# Mutating a nanobody against a Sphingomonas DUF2314 protein

Target, a DUF2314 domain-containing protein from an unclassified Sphingomonas: MEAVNWSLDDGEELAALYPKTFLIAPRETRVRLEPGEYAKAIFRFPSAQHENGEAVERMWLIVHSNDNGRYIGRLANEPASKPDDLRLAHGAWIEFEARHIINWENASEESRAAVENPDADFWTGV

Starting nanobody, numbered sequentially like the target: QVQLVESGGGLVQAGGSLRLSCAASGSIVSRYDMGWYRQAPGKQRELVAAIYRGGQLNYADSVKGRFTLSRDNAKNTVYLQMNSLKPEDTAVYYCNVDKPKDYWGQGTQVTVSS

Here is the predicted structure of the unmutated complex.
């Protein structure tokens, strides 16, 4: 599996740098997300659409597994900017950690179904 | 279920000002990132201004210094103060809340005549 060329910003670090304007959930919440719940993260990726060659986008992930705050999930958004690496797309598998989570949301029937079936229409269809 | 109600659009001469409001149902303004987008005919919808959950602001380069986004958590409302309006600002303006399922208002027309 080739290395990826995007990264996730460290939300804990950002909250420490900007404590009056950057708010994230307590760490105890961010280590306990369950499959089907949503996590929001800040994606930083190369994109020729930007003058400085880099896009920064806040996007949602659906959690698929949690190993003590080490997560595997799938990207539930399509990037607004075209990434140079087209592997960064809706349904992409993303490894992330509690420190990357800036917001969260309860599971829905749709997200639970999407976790249970990796070939669900949510991932594959229009 | 989220409802977003935009108001404050209209016709204004270049150099003028308008204040857009977006009243949200429920207490969602302090929980989620919110923003204003605009779409001119034949163009893609573009971000104008966002206010992130913690209060951080982000503006498109084309509106920096002219537009001010603010929020009132008690009224569950965000505002976009638009000053020094230009004909290029003519568009339908949409309020958005960024939950895993995006919610959009129905839009309010802003028309800036020269």
């Amino acid at each position: 599996m080739e290395a990826v060329n995007w990264s996730l910003d460290d939300g804990e670090e950002l909250a420490a740098l900007y404590p009056k304007t950057f708010l994230i959930a307590p760490r105890e919440t961010r280590v306990r997300l369950e499959p089907g719940e949503y996590a929001k993260a800040i994606f930083r990726f190369p994109s020729a659409q930007h003058e400085n060659g880099e896009a920064v986008e806040r996007m949602w992930l659906i959690v698929h597994s949690n190993d003590n705050g080490r997560y595997i999930g799938r990207l539930a958004n399509e990037p607004a900017s075209k990434p140079d690496d087209l592997r960064l797309a809706h349904g992409a598998w993303i490894e992330f950690e509690a420190r990357h989570i800036i917001n969260w949301e309860n599971a829905s029937e749709e997200s639970r179904a999407a976790v249970e079936n990796p070939d669900a229409d949510f991932w594959t269809g229009v | 279920q989220v409802q977003l109600v935009e108001s404050g659009g209209g016709l204004v001469q270049a150099g003028g000002s308008l204040r857009l409001s977006c009243a949200a149902s429920g207490s969602i303004v302090s929980r989620y990132d919110m923003g204003w987008y605009r779409q001119a005919p034949g163009k893609q919808r573009e971000l104008v201004a966002a206010i992130y959950r913690g209060g951080q602001l982000n503006y498109a380069d084309s509106v920096k210094g002219r537009f001010t986004l603010s929020r009132d958590n008690a009224k569950n409302t965000v505002y976009l103060q638009m000053n020094s309006l230009k004909p290029e600002d003519t568009a339908v303006y949409y309020c958005n809340v960024d939950k895993p399922k995006d919610y959009w208002g129905q839009g309010t027309q802003v028309t800036v005549s020269s």

All structures here, and all gains, losses and ties, are computed rather than measured.

## Round 1: p.Asp98Ser

This CDR3 mutation is predicted to bind worse than the starting design. Serine keeps aspartate's hydrogen bond to target Trp60 but cannot replace its salt bridge with target Lys40. Binder Asp33 also loses its bridge to target Arg58, so this basic patch may need both acids. The start remains the current lead.

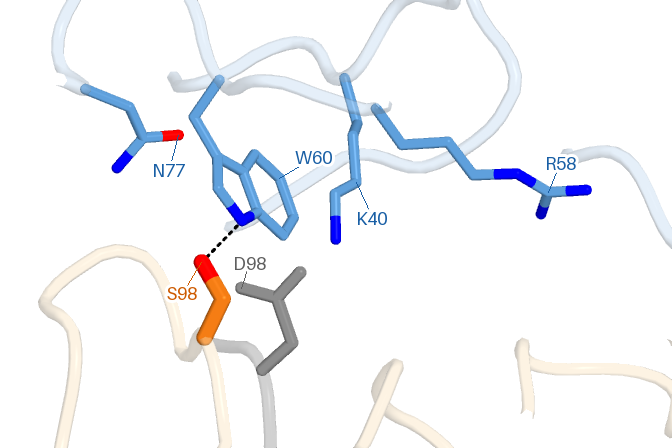
Close-up of p.Asp98Ser with target Lys40, Arg58 and Trp60, showing the old side chain in gray, the new in orange and target residues in blue. In every panel, a dashed line is a polar contact in that particular model; the text follows the consensus of the predictions, so the two can differ.

## Round 2: p.Gln56Met

The predicted effect of this CDR2 mutation is neutral. Methionine preserves the backbone-to-backbone hydrogen bond with target Thr21 and adds packing against target Tyr18, Thr21 and Phe22. A flexible, nonpolar side chain suits that partly aromatic loop, but the added contact is not enough to replace the current lead.

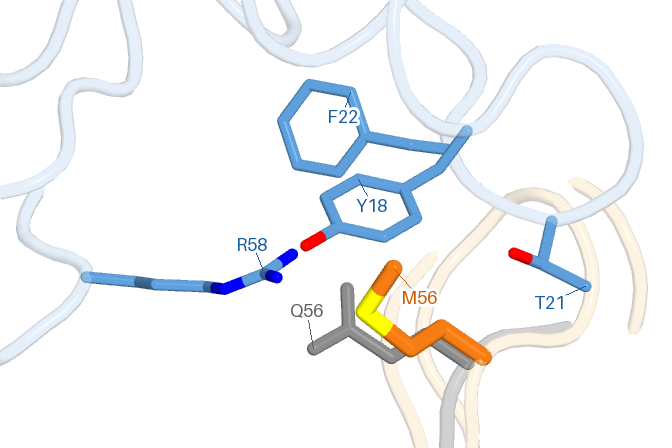
p.Gln56Met with target Tyr18, Thr21 and Phe22.

## Round 3: p.Gln56Met + p.Asp102Ser

Together these mutations rank higher, and both enter the current lead. Met56 packs as in round 2, and binder Asp98 gains a backbone hydrogen bond to target Trp60. Since methionine alone was neutral, Ser102 appears to matter, at least in its company. However, neither residue at this CDR3 position contacts the target consistently, so any effect is probably indirect.

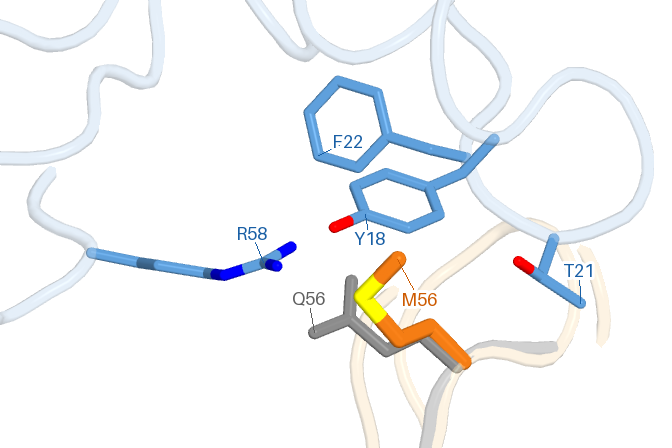
p.Gln56Met with target Tyr18, Thr21, Phe22 and Arg58.

## Round 4: p.Arg31Gly + p.Pro100Glu

Predicted affinity is much lower, and the complex cannot be modelled reliably. In the current lead, Arg31 in CDR1 hydrogen-bonds to target Asn103 and the Trp104 backbone, while Pro100 in CDR3 rests against target Tyr38, Trp60 and Glu105. Glycine may loosen CDR1 and glutamate may repel Glu105, but their effects cannot be separated.

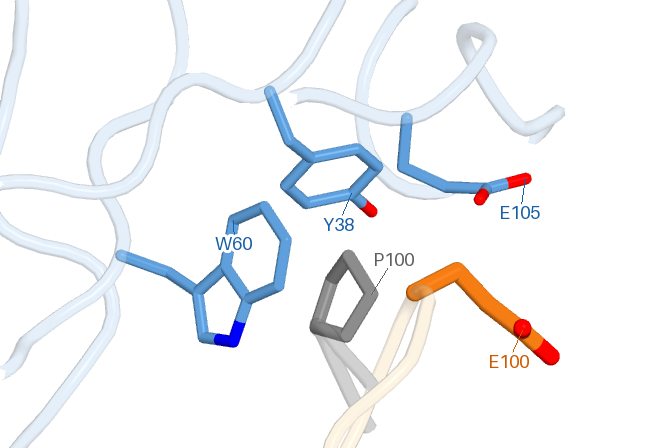
p.Pro100Glu laid onto the earlier design's pose, with target Tyr38, Trp60 and Glu105.

## Round 5: p.Gly54His

Histidine at this CDR2 position ranks far lower. Gly54 only grazes target Lys20, Thr21 and Leu23, yet replacing it leaves no dependable binding pose. There may be no room for a side chain, or the loop may need glycine's backbone freedom.

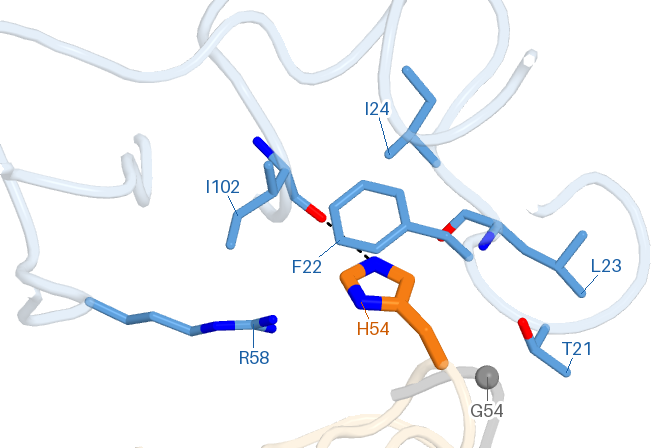
p.Gly54His with target Thr21, Phe22 and Leu23.

## Round 6: p.Pro100Trp

This mutation is predicted to be strongly deleterious. Tryptophan still meets target Tyr38 and Glu105 but loses proline's contact with target Trp60. Although aromatic neighbours might seem inviting, the large indole probably fits poorly where proline's small ring sits.

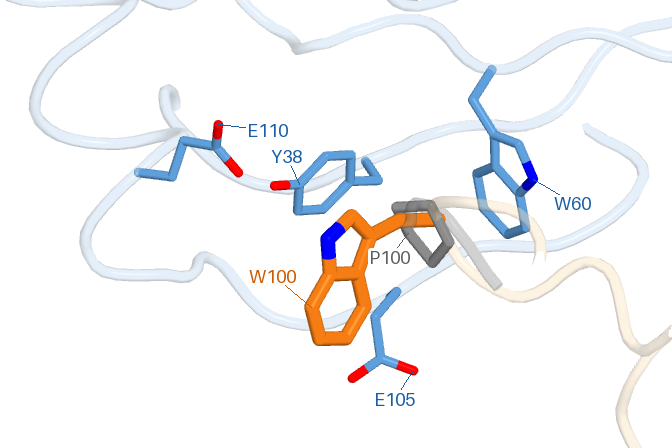
p.Pro100Trp with target Tyr38, Trp60 and Glu105.

## Round 7: p.Gly54Asn

The variant is predicted to bind much worse. Glycine's light contact with the target loop again gives way to an uncertain pose. Asparagine is smaller than histidine and often substitutes for glycine in turns, so the result suggests that space is very limited.

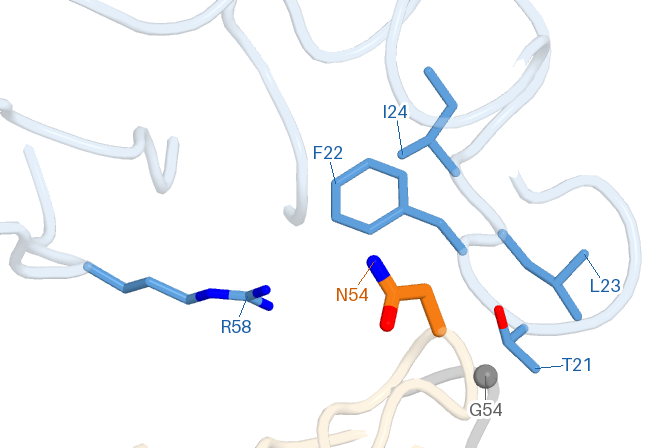
p.Gly54Asn with target Thr21, Phe22 and Leu23.

## Round 8: p.Pro100Tyr

Tyrosine ranks lower than the current lead. It keeps proline's three target partners, Tyr38, Trp60 and Glu105, and binder Lys99 now touches Glu105 too. However, binder Asp98 loses its backbone hydrogen bond to Trp60, perhaps because the bulkier ring shifts CDR3.

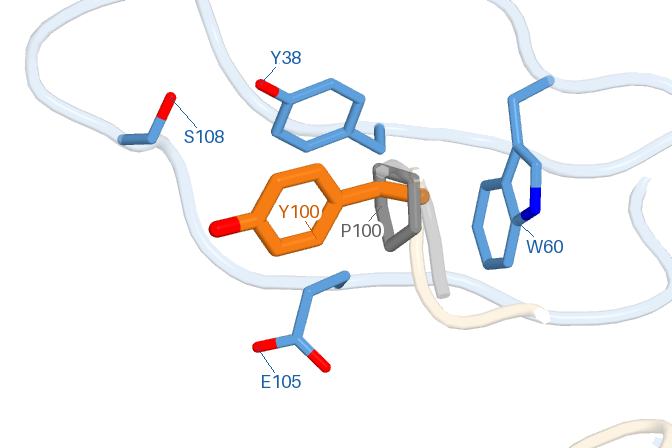
p.Pro100Tyr with target Tyr38, Trp60 and Glu105.

## Round 9: p.Arg31Thr + p.Asp33Arg

Predicted affinity falls sharply with this CDR1 pair, and no trustworthy pose emerges. Threonine lacks arginine's reach toward target Trp104. Arg33 puts a positive charge where aspartate paired with target Lys40 and Arg58. Repulsion is plausible, though this round cannot assign the loss to either mutation.

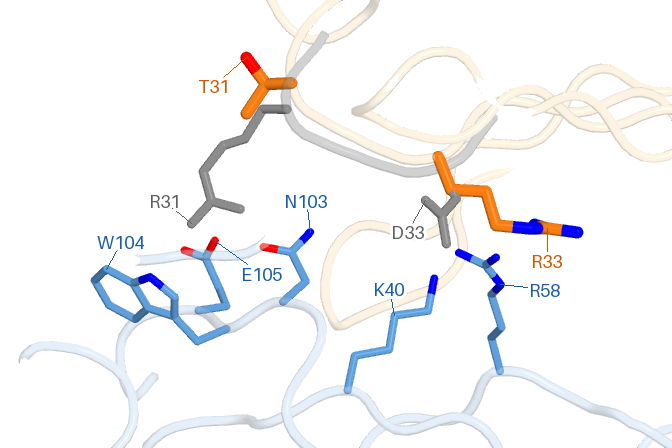
p.Arg31Thr + p.Asp33Arg laid onto the earlier design's pose, with target Lys40, Arg58, Asn103 and Trp104.

## Round 10: p.Arg31Lys + p.Asp33Gln

This pair ranks far lower, with the binder's placement uncertain. Lysine retains arginine's charge but offers fewer hydrogen-bond donors near target Trp104. Neutral glutamine cannot form aspartate's salt bridges with target Lys40 and Arg58. Either change could contribute.

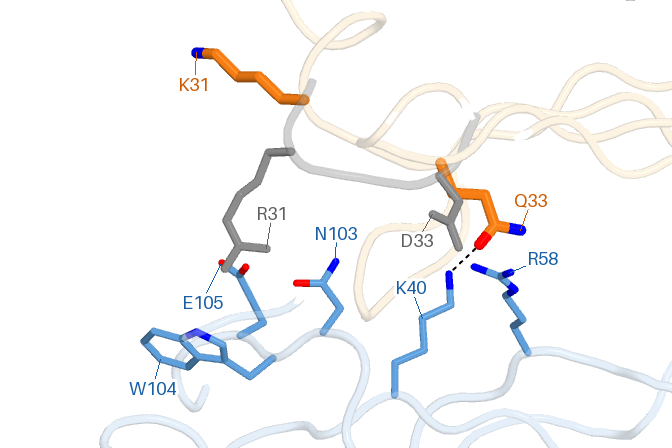
p.Arg31Lys + p.Asp33Gln with target Lys40, Arg58, Asn103 and Trp104.

## Round 11: p.Tyr32Phe

Removing this CDR1 hydroxyl is predicted to be deleterious. The hydrogen bond to target Glu105 disappears, and the ring instead leans on target Trp60 and Asn103. Binder Lys99 gains a salt bridge to Glu105, while binder Asp98 loses its backbone bond to Trp60. The new contacts apparently do not compensate.

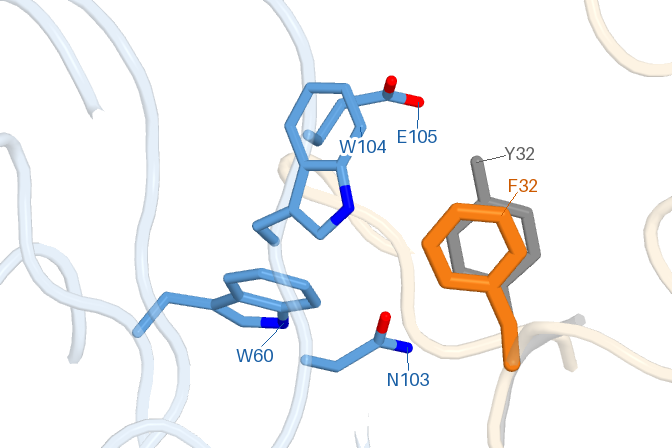
p.Tyr32Phe with target Trp60, Asn103 and Glu105.

## Round 12: p.Pro100Val

Valine ranks about level with the current lead and is not carried forward. It maintains packing with target Tyr38, Trp60 and Glu105, suggesting that compact, nonpolar residues fit here. Binder Lys101 gains a salt bridge to target Glu110. Binder Asp98 loses its backbone bond to Trp60, so that loss alone need not lower a design's rank.

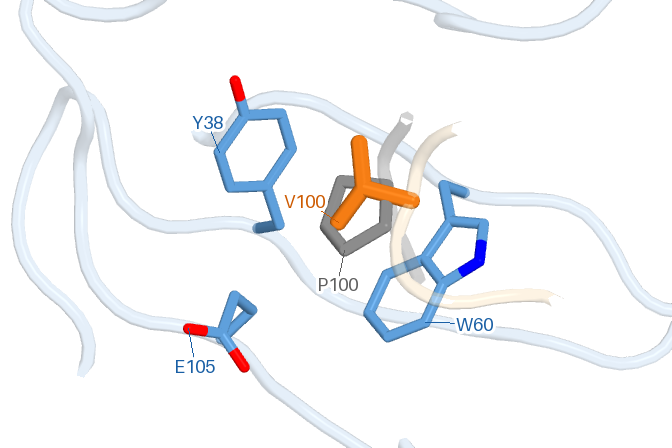
p.Pro100Val with target Tyr38, Trp60 and Glu105.

## Round 13: p.Arg31Leu + p.Tyr32Phe

The double mutant is predicted to bind far worse. Leu31 keeps the backbone hydrogen bond to target Asn103 but loses arginine's bond to target Trp104. Phe32 merely brushes this strand, with no hydrogen bond to target Glu105. Binder Lys99 and Asp98 change contacts as in round 11. The drop exceeds that of Phe32 alone, suggesting that arginine's side chain contributes.

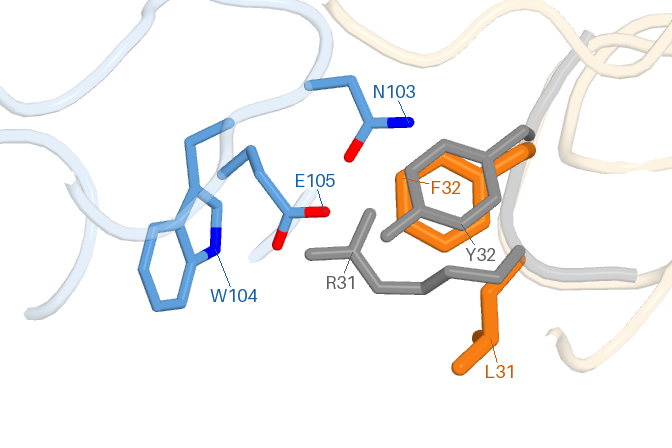
p.Arg31Leu + p.Tyr32Phe with target Asn103, Trp104 and Glu105.

## Round 14: p.Asp33Arg

On its own, this charge reversal ranks far lower and yields no reliable pose. It replaces an acid that bridges target Lys40 and Arg58 with a longer side chain likely to repel both. This mutation could therefore account for the loss in round 9.

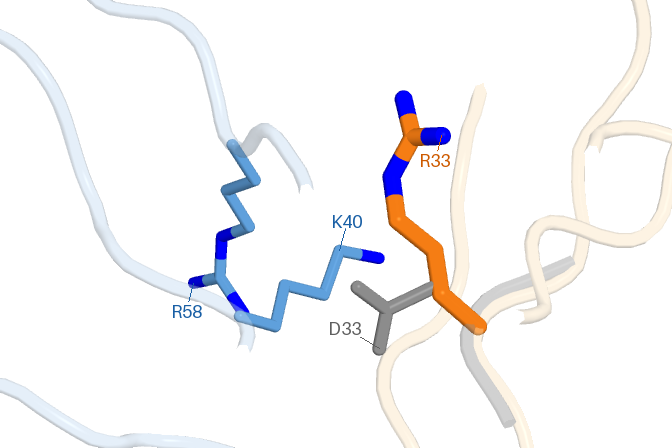
p.Asp33Arg laid onto the earlier design's pose, with target Lys40 and Arg58.

## Round 15: p.Arg53Phe

Predicted affinity is essentially unchanged, and the current lead stays. This CDR2 position trades a hydrogen bond to target Asn103 for packing against target Ile24 and Asn103, while binder Tyr32 gains packing with target Glu105. Arginine's charge and hydrogen bond both seem replaceable.

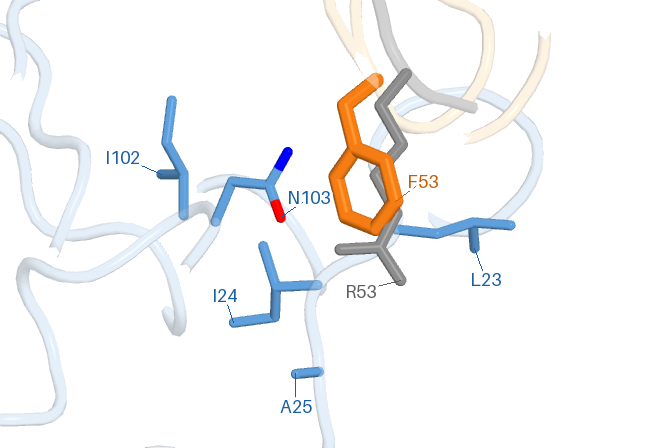
p.Arg53Phe with target Leu23, Ile24 and Asn103.

## Round 16: p.Arg53Val

This mutation is predicted to be beneficial and joins the current lead. Valine gives up the hydrogen bond to target Asn103 and only skims that residue and target Thr21, Phe22 and Leu23. The contacts do not explain the gain, though a compact side chain may fit more easily than arginine or phenylalanine.

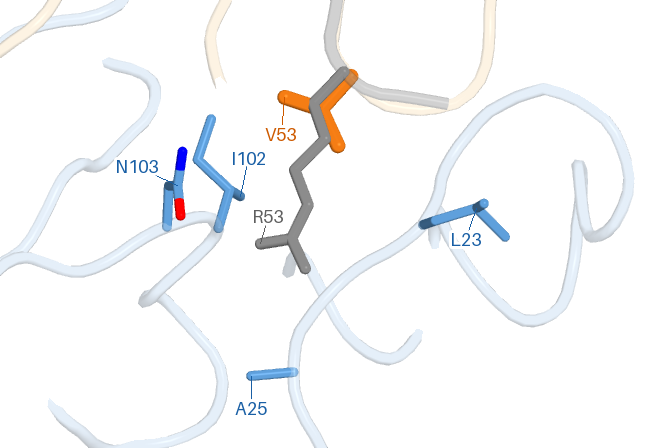
p.Arg53Val with target Leu23, Ala25 and Asn103.

## Round 17: p.Asp98Glu

The longer acid is predicted to bind worse. Glutamate loses aspartate's salt bridge with target Lys40 and makes only faint contact with target Trp60 and Asn77. As with serine, the bridge from binder Asp33 to target Arg58 also disappears. Side-chain length seems to matter alongside charge.

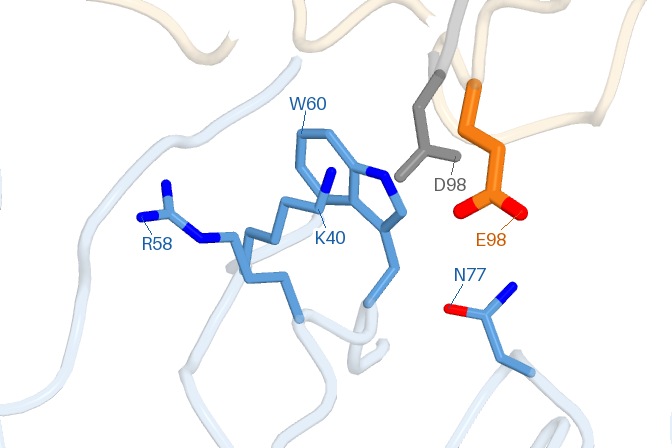
p.Asp98Glu with target Lys40, Arg58, Trp60 and Asn77.

## Round 18: p.Val53Pro

Proline ranks higher than valine and is carried forward. Its contacts remain slight, now with target Thr21, Leu23, Arg58 and Asn103, and offer no clear explanation. Its compact ring may hold CDR2 in a favorable shape.

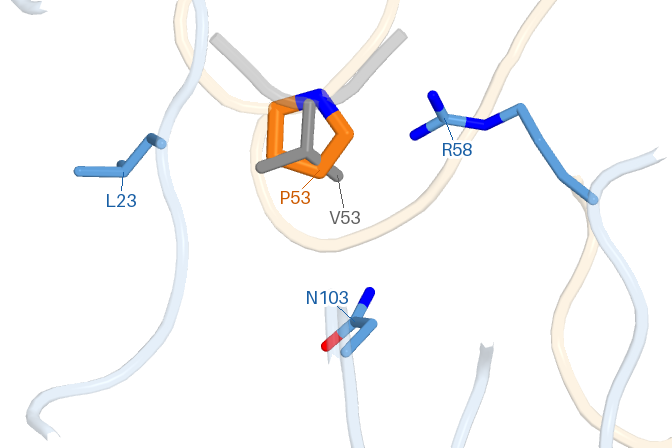
p.Val53Pro with target Leu23, Arg58 and Asn103.

## The final design

The best design carries p.Arg53Pro + p.Gln56Met + p.Asp102Ser. It ranks far higher than the start, and its interface is predicted with confidence.

Final nanobody: QVQLVESGGGLVQAGGSLRLSCAASGSIVSRYDMGWYRQAPGKQRELVAAIYPGGMLNYADSVKGRFTLSRDNAKNTVYLQMNSLKPEDTAVYYCNVDKPKSYWGQGTQVTVSS

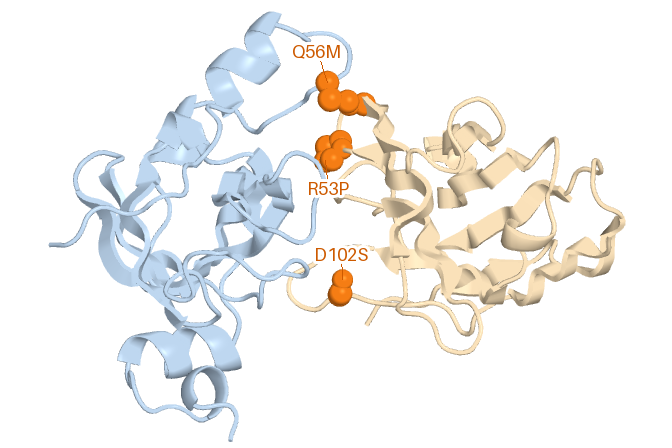
The whole final complex, with the target in pale blue, the binder in pale orange and side chains differing from the start as orange spheres.

## What this target wants

The predictions favor short acids at binder positions 33 and 98, facing the target's basic strand residues. Asp33 pairs with Lys40 and Arg58, and Asp98 with Lys40. They also favor binder Arg31 and Tyr32 along the target strand from Asn103 to Glu105. In the final model, both engage Glu105, and Arg31 also hydrogen-bonds to Asn103 and the Trp104 backbone.

Binder position 100 suits compact proline or valine against target Tyr38 and Trp60. In CDR2, the favored arrangement is Pro53, Gly54 and Met56, the last lying against target Tyr18, Thr21 and Phe22 and adopted together with Ser102 in CDR3. Binder Tyr52, never varied, rests on target Arg58.

The models argue against a positive charge at binder position 33, removing or lengthening the acid at 98, dropping the hydroxyl at 32, adding a side chain at 54 and placing large aromatics at 100.